# Nanobody variants against a bacterial plasmid stabilization protein

The surface this nanobody covered on its target, a bacterial plasmid stabilization protein, was mostly helical, with a strand and a short loop along one side. It combined a patch of nonpolar side chains with several arginines and a lysine.

Target sequence: MARHKLEISRTAERQLRKLPADDRRRVARAMVALGDEPHPPGSRKLTGYDDVFRVRVGVYRIIYSVASRTLVIIILKIGHRKDIYR

Starting nanobody: EVQLVESGGGVVQPGGSLRLSCAASGFDSSDYLMYWYRQAAGIERELIASIFGRFITDYVDSVKGRFTISRDNSENTMYLQMNSLRAEDTGLYYCASEKKPTSEPPGLEDLYWGQGTLVTVSS

In silico complex, binder last:
């Protein structure tokens, strides 16, 4: 399966920068992995959205969109699980 | 198929500067975490800096404020600007990329490696 190109929103970039360094690297690695497998075990589609998904990385969640026709993933938001859906 | 080629090493005096380059081929490195490691004599390779995207950089404490990691995606090339060099910075410097990224930190065997470029800081 062809790798998807990653794009990071300005919102997600700011959120990633706020994380402690170890967590930032862990979350960044999970984003890189999405390029190779856009729907890893444990990812879920968000109700009410076309092609928007979430995946867990420890206490954090990555919200992302998948455009399979153009092979692009956009990282939309990153946050602590209790805060990301408020 | 994946290759990483370091260049820019050399001999400098304490307080000097060097700029290392890592040319990547066989993949588009802009979507990956890229790393600089170094290996001093008698010591295992150790991570010193990482970059994701253009602006997501991390450094170990011993190089913060002196080293700057960056990349030029148009040339598929990563850089390490090393300023205020010290004798303890002497070693073989490697660039690295993950073979199969996961959310867990990679072991050394989970990385693609270049051949290394030697940096000698001598009085």
């Amino acid at each position: 399966m062809a790798r998807h190109k990653l794009e990071i929103s300005r919102t997600a970039e700011r959120q990633l920068r706020k994380l402690p360094a170890d967590d930032r690297r862990r979350v960044a690695r999970a984003m890189v992995a999405l390029g190779d497998e856009p729907h890893p075990p444990g990812s879920r589609k968000l109700t009410g959205y076309d092609d928007v998904f979430r995946v867990r990385v420890g206490v954090y969640r990555i919200i992302y969109s998948v455009a399979s026709r153009t092979l692009v993933i956009i990282i939309l938001k990153i946050g602590h699980r209790k805060d990301i859906y408020r | 198929e994946v290759q990483l080629v370091e260049s820019g090493g050399g001999v400098v005096q304490p307080g000097g500067s060097l700029r290392l380059s890592c040319a990547a081929s066989g993949f588009d490195s802009s979507d990956y975490l890229m790393y600089w490691y170094r290996q001093a004599a008698g010591i295992e390779r150790e991570l010193i800096a990482s970059i994701f995207g253009r602006f997501i950089t991390d450094y170990v404490d011993s190089v913060k404020g002196r080293f700057t990691i960056s990349r030029d995606n148009s040339e598929n090339t990563m850089y390490l600007q090393m300023n205020s060099l010290r004798a303890e910075d002497t070693g073989l410097y490697y660039c690295a990329s993950e073979k199969k990224p996961t959310s867990e930190p990679p072991g050394l065997e989970d990385l693609y490696w270049g051949q290394g470029t030697l940096v000698t800081v001598s009085s």

Residues are numbered sequentially along each chain, without an antibody scheme. Every structure and outcome here was computed, and none was confirmed by experiment.

In the starting model, the binder's CDR1 met target R3 and K5 and reached A28, R29 and V32. In CDR2, F52 lay against target L6, I8, L16, A28, M31 and V32, while D58 paired with target R24 and R25. CDR3 covered target R29, V32 and A33. Each variant was built on the running best, initially the starting nanobody, and compared with it.

## I56V

The I56V mutation in CDR2 was predicted to be harmless but brought no gain, so it was not kept. Isoleucine had rested against target L16, R17 and R24. Valine, one carbon smaller, retained L16 and R24, and binder D31 picked up a contact with target L6. Packing against R17 appeared dispensable.

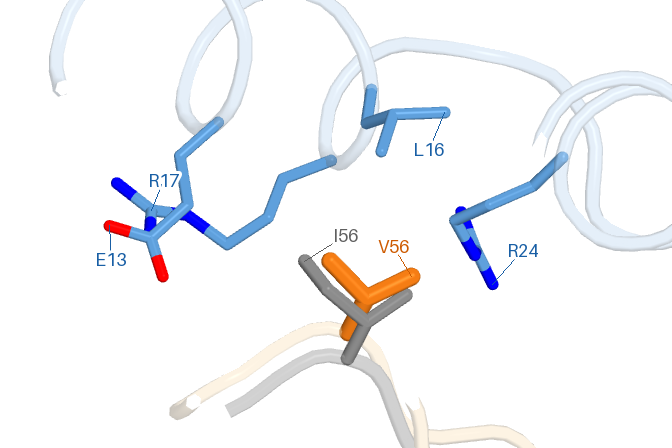
I56V beside target E13, L16, R17 and R24, with the old side chain gray, the new one orange and target residues blue. Only one of the repeated predictions is pictured each time, with dashes for its possible hydrogen bonds; the text follows the consensus of the predictions, so the two can differ.

## Y32W and L33D

Predicted affinity decreased sharply when Y32W and L33D were combined in CDR1. Y32 had hydrogen-bonded to target R3 and lain against R3 and V32, while L33 touched target A28 and R29. The variant could not be placed reliably. A bulkier ring or a partly buried charge might have been responsible, but the two were not separated.

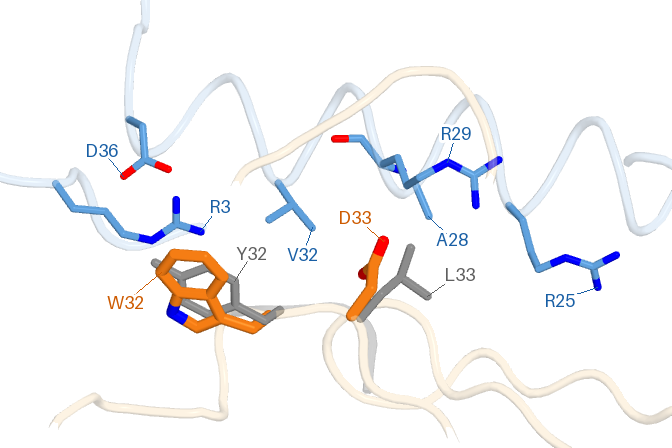
Y32W and L33D laid onto the earlier design's pose, near target R3, A28, R29 and V32.

## D58E

D58E in CDR2 was disfavored by the calculation. The aspartate had formed salt bridges with target R24 and R25, and no dependable pose emerged for its replacement. Glutamate keeps the charge but adds a methylene, which suggested that the position of the carboxylate mattered.

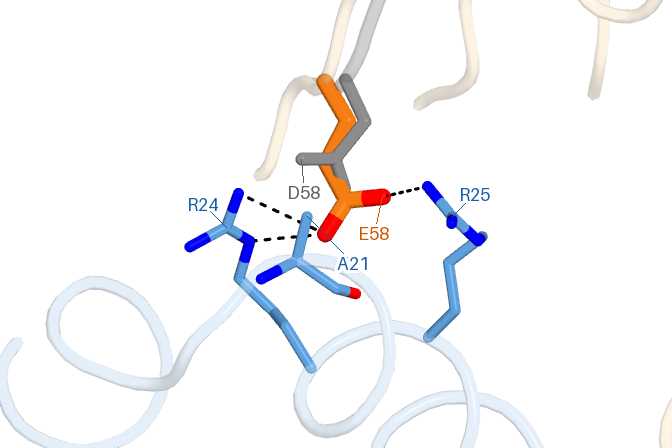
D58E with target A21, R24 and R25.

## P105M

In CDR3, P105M was predicted to be harmful. The proline had only grazed target R29, so direct contacts explained little, and the variant's binding geometry was uncertain. Proline restricts the backbone and may have helped hold the loop in shape.

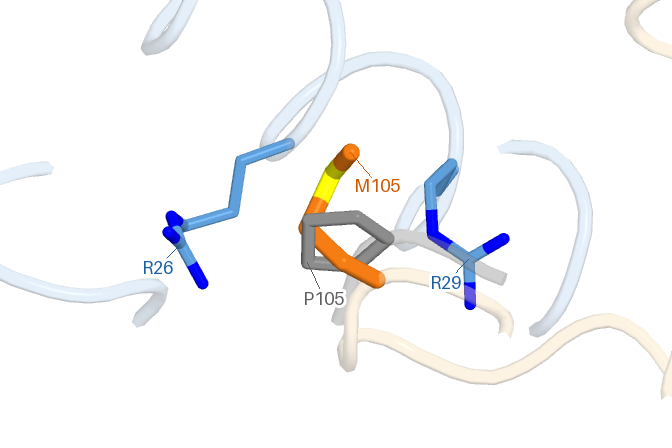
P105M near target R26 and R29.

## D31L

The CDR1 mutation D31L decreased predicted affinity. D31 had lain against target K5, forming a salt bridge with it and a backbone hydrogen bond to target R3. The new model was too uncertain to read, but leucine cannot pair with a positive charge and probably suited this basic edge less well.

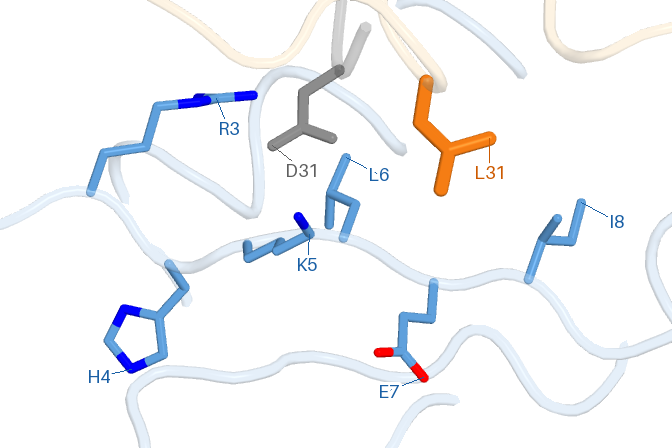
D31L alongside the target segment from R3 to I8.

## D58N

D58N was predicted to be damaging. Asparagine is close to aspartate in size but neutral, so it cannot preserve the salt bridges to target R24 and R25. Although there was no trustworthy pose, this result and D58E together implied a need for both charge and short reach.

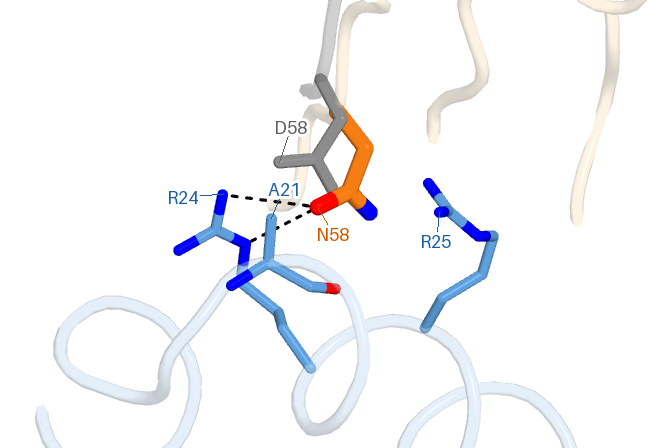
D58N with target A21, R24 and R25.

## S30D and T57V

The calculation disfavored S30D in CDR1 paired with T57V in CDR2. S30 had hydrogen-bonded to target K5, and T57 had made only marginal contact with target R24. An aspartate near a lysine might look attractive, but each mutation also removed a hydroxyl. Without a reliable structure, neither could be singled out.

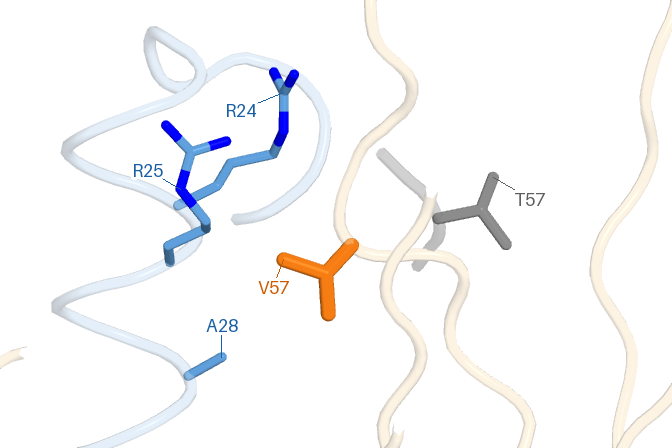
T57V near target R24, R25 and A28.

## Y32A and S103T

Together, Y32A in CDR1 and S103T in CDR3 were predicted to be tolerated, leaving the running best unchanged. A32 lost tyrosine's contacts with target R3 and scarcely reached target V32. T103 brushed target R26 and R29, as serine had, plus target A30 and V57.

Binder D31 also lost its bonds to target R3 and K5, and L33 came off target A28. The contacts did not explain why these losses cost so little.

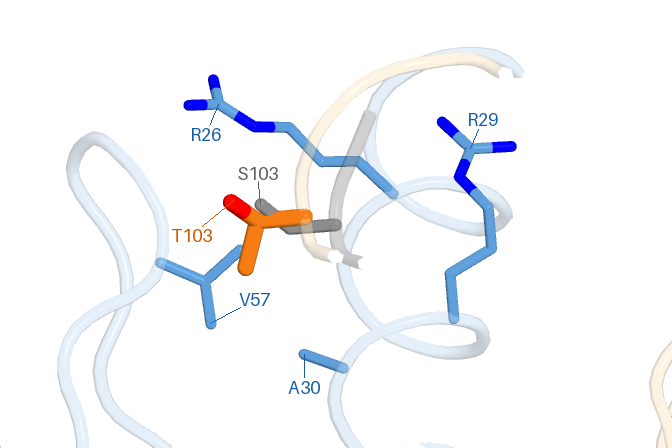
S103T with target R26, R29, A30 and V57.

## D58Q and E104W

Combining D58Q in CDR2 with E104W in CDR3 decreased predicted affinity. D58 had paired with target R24 and R25, and E104 had made a backbone hydrogen bond to target R29. The new arrangement was unresolved. Removing two acids opposite an arginine-rich helix was a plausible cause, though each one's share was unknown.

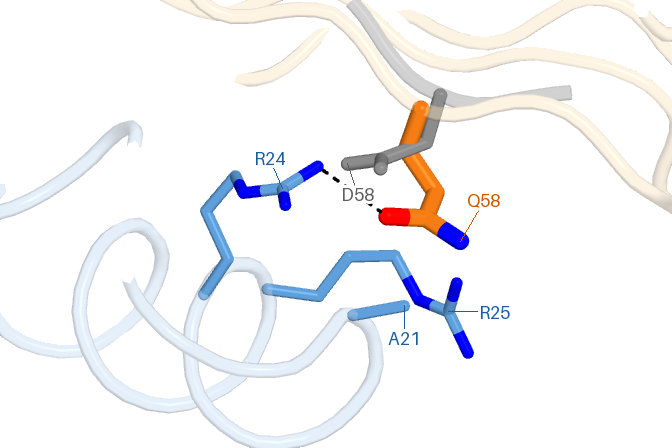
D58Q with target A21, R24 and R25.

## F55L and T102Y

Predicted affinity stayed about level with F55L in CDR2 and T102Y in CDR3, and neither was carried forward. F55 had skimmed target E13 and R17, whereas L55 made a backbone hydrogen bond to R17. T102 had lightly touched target R29 and A30, and Y102 only grazed R29. Binder P106 lost its packing against that arginine. These changes may have been minor or may have cancelled.

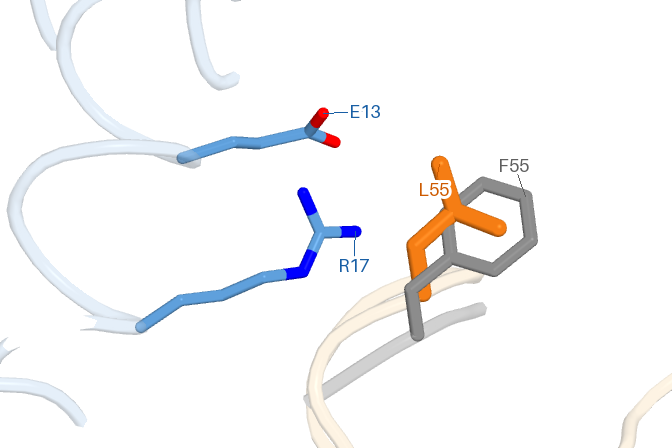
F55L beside target E13 and R17.

## I56W

I56W was predicted to be harmful. Isoleucine had fitted against target L16, R17 and R24, but the tryptophan variant found no convincing placement. Since valine was tolerated, the site seemed to accept a compact branched side chain more readily than a large ring.

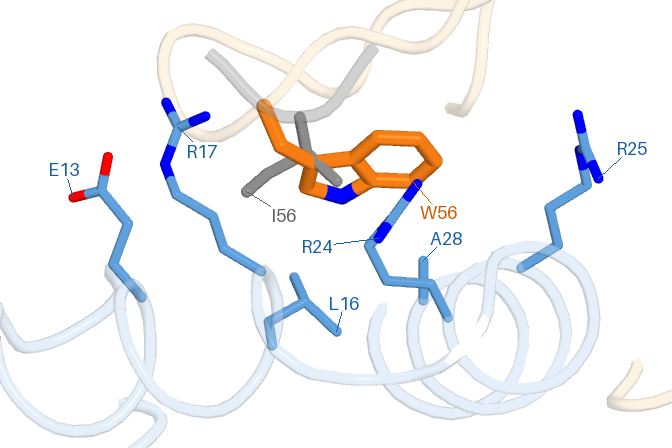
I56W among target L16, R17, R24, R25 and A28.

## Y32D

On its own, Y32D was disfavored by the calculation. It removed the ring that had met target R3 and V32, and the resulting pose was doubtful. Alanine had been tolerated here alongside S103T, so the trouble may have been placing a charge near nonpolar V32 more than losing the ring.

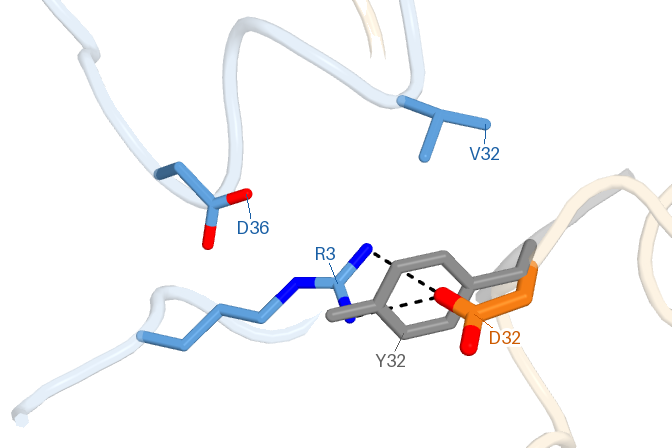
Y32D with target R3, V32 and D36.

## S103P

S103P in CDR3 increased predicted affinity, and this variant became the running best. Serine had hovered at the edge of target R26 and R29, while proline settled against target A30. Binder L33 lost its contacts with target A28 and R29. Proline's nonpolar ring suits an alanine surface, and it may also have steadied the loop.

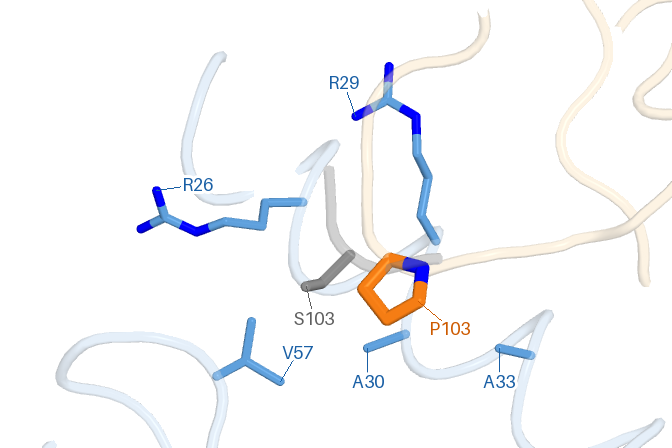
S103P near target R26, R29, A30 and A33.

## D31E

Added to the S103P design, D31E was predicted to be damaging. In that design, D31 had a salt bridge and a backbone hydrogen bond to target R3, and also bonded to the backbone of target L6. Glutamate kept these but shifted its packing from L6 to K5.

Nearby, binder D28 and S30 lost their bonds to target K5, and Y32 lost its hydrogen bond to target R3. The longer side chain apparently disturbed the CDR1 network, outweighing new packing of L33 against target A28 and R29 and of F55 against target I8.

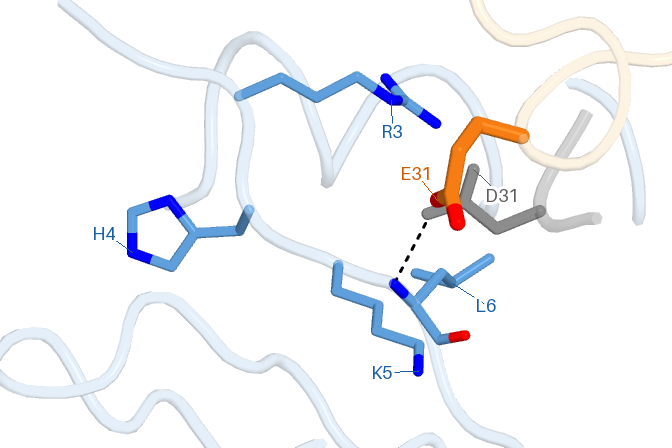
D31E alongside target R3, H4, K5 and L6.

## Y32D and I56Y

Predicted affinity decreased with Y32D and I56Y together. D32 replaced tyrosine's hydrogen bond and packing with a salt bridge to target R3. I56 had contacted target E13, L16, R17 and R24, but Y56 lay against R24, R25 and A28 instead.

Binder L33 and Y35 gained contacts, while S30 and P105 lost theirs with target K5 and R29, respectively. Given the earlier Y32D and I56W results, either mutation could have contributed.

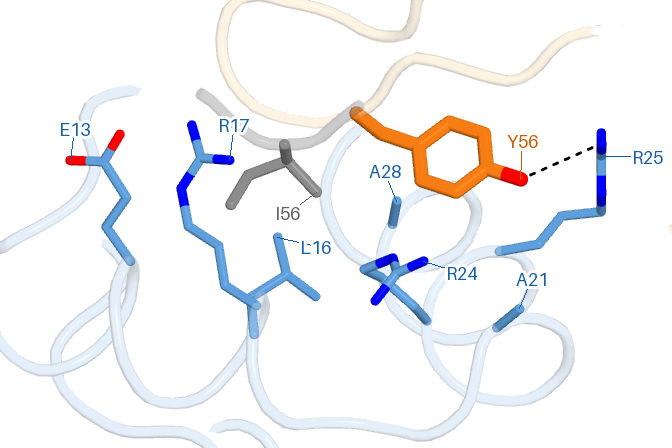
I56Y among target E13, L16, R17, R24, R25 and A28.

## F55S

The CDR2 mutation F55S was predicted to be advantageous and joined S103P in the running best. Phenylalanine had hardly engaged target E13 and R17, whereas serine made both a backbone and a side-chain hydrogen bond with R17. Leucine, tested with T102Y, had made the backbone bond without a gain, so the small polar side chain was the likelier source of the benefit.

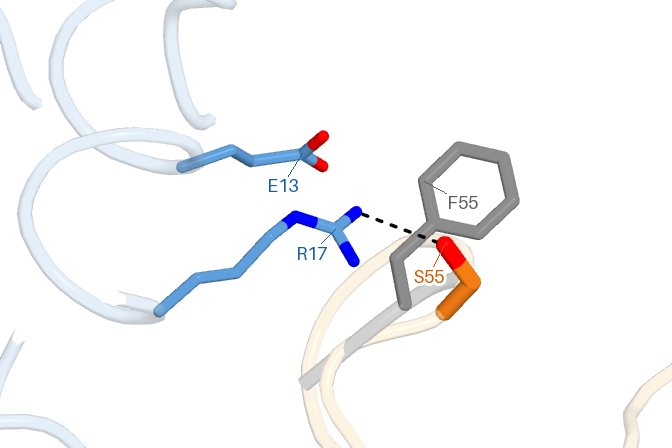
F55S beside target E13 and R17.

## D58N on the F55S, S103P background

In this setting, D58N was again disfavored by the calculation. Aspartate's salt bridges to target R24 and R25 gave way to a hydrogen bond with R24 and packing against R25, and the contact with target A21 disappeared. Binder T57 gained a backbone hydrogen bond to R24, while S55 lost its backbone bond to target R17. Neutral contacts seemed a poor substitute for charge pairing.

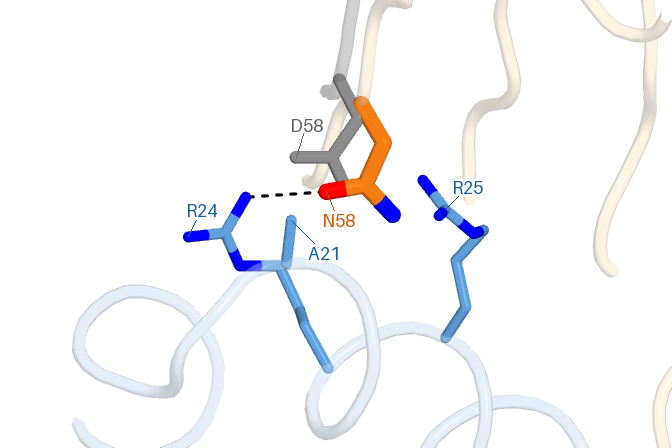
D58N with target A21, R24 and R25.

## P101E and P103L

The CDR3 pair P101E and P103L was predicted to be harmful. E101 kept proline's contacts with target V32 and A33 and added a salt bridge to target R3, but it also pressed close to the like-charged target D36. L103 stayed on target A30 but lacked P103's backbone hydrogen bond to target R29.

Binder D31 gained a salt bridge to target K5, yet E104 lost its bonds to target R26 and R29, and P106 came off R29. Charge repulsion, a looser loop or both could have accounted for the result.

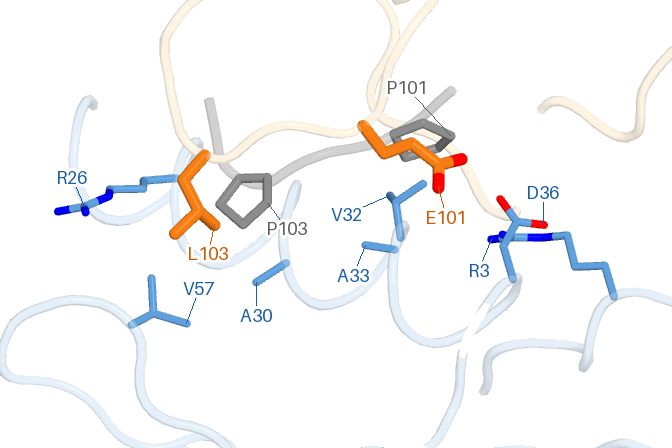
P101E and P103L near target R3, A30, V32, A33 and D36.

## I56V and E98D

I56V in CDR2 with E98D in CDR3 was predicted to be helpful, and both were kept. V56 retained isoleucine's contacts with target E13, L16 and R24. The shorter D98 largely withdrew from target R29, and binder Y35 gained a hydrogen bond to that arginine. Binder P105 lost its packing on R29, and S55 lost its backbone bond to target R17.

Since I56V had been neutral earlier, E98D may have helped by making room around R29. However, the background had changed, and E98D was never tested alone.

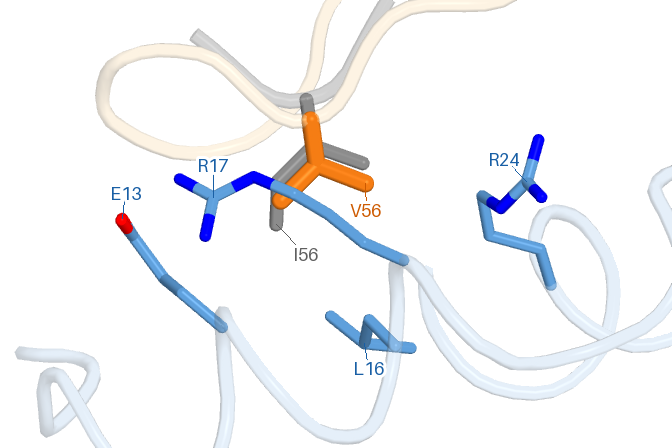
I56V beside target E13, L16, R17 and R24.

## The design carrying F55S, I56V, E98D and S103P

The best design overall carried these four mutations. The calculation strongly favored it over the start, although confidence in its predicted interface was moderate.

Final nanobody: EVQLVESGGGVVQPGGSLRLSCAASGFDSSDYLMYWYRQAAGIERELIASIFGRSVTDYVDSVKGRFTISRDNSENTMYLQMNSLRAEDTGLYYCASDKKPTPEPPGLEDLYWGQGTLVTVSS

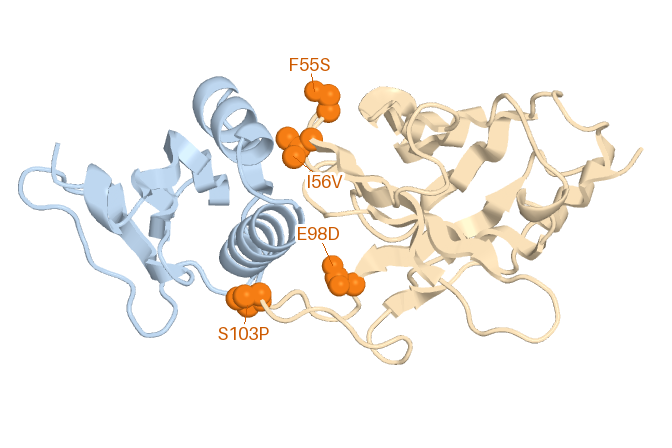
The whole final complex, with the target pale blue, the binder pale orange and side chains that differ from the start as orange spheres.

## What this target wants from a binder

The predictions favored a nonpolar center flanked by well-placed polar groups. Binder F52 covered the hydrophobic patch formed by target L6, I8, L16, A28, M31 and V32, although no mutation tested its importance. Beside it, the preferred binder residues were isoleucine or valine at 56, serine at 55 to hydrogen-bond with target R17, and aspartate at 58 to pair with target R24 and R25.

In CDR1, the favored arrangement had D28 and S30 holding target K5, D31 linking target R3 and L6, and Y32 lying against target R3 and V32. In CDR3, it had prolines at 101, 103 and 105, with P103 on target A30. Binder L33, Y35 and P106 surrounded target R29.

The calculations argued against large rings at binder position 56, lengthening or neutralizing the aspartates at 31 and 58, and replacing the CDR3 prolines that were tested. They also disfavored aspartate at 32, so even on this basic surface, the predicted value of a negative charge depended on where it sat.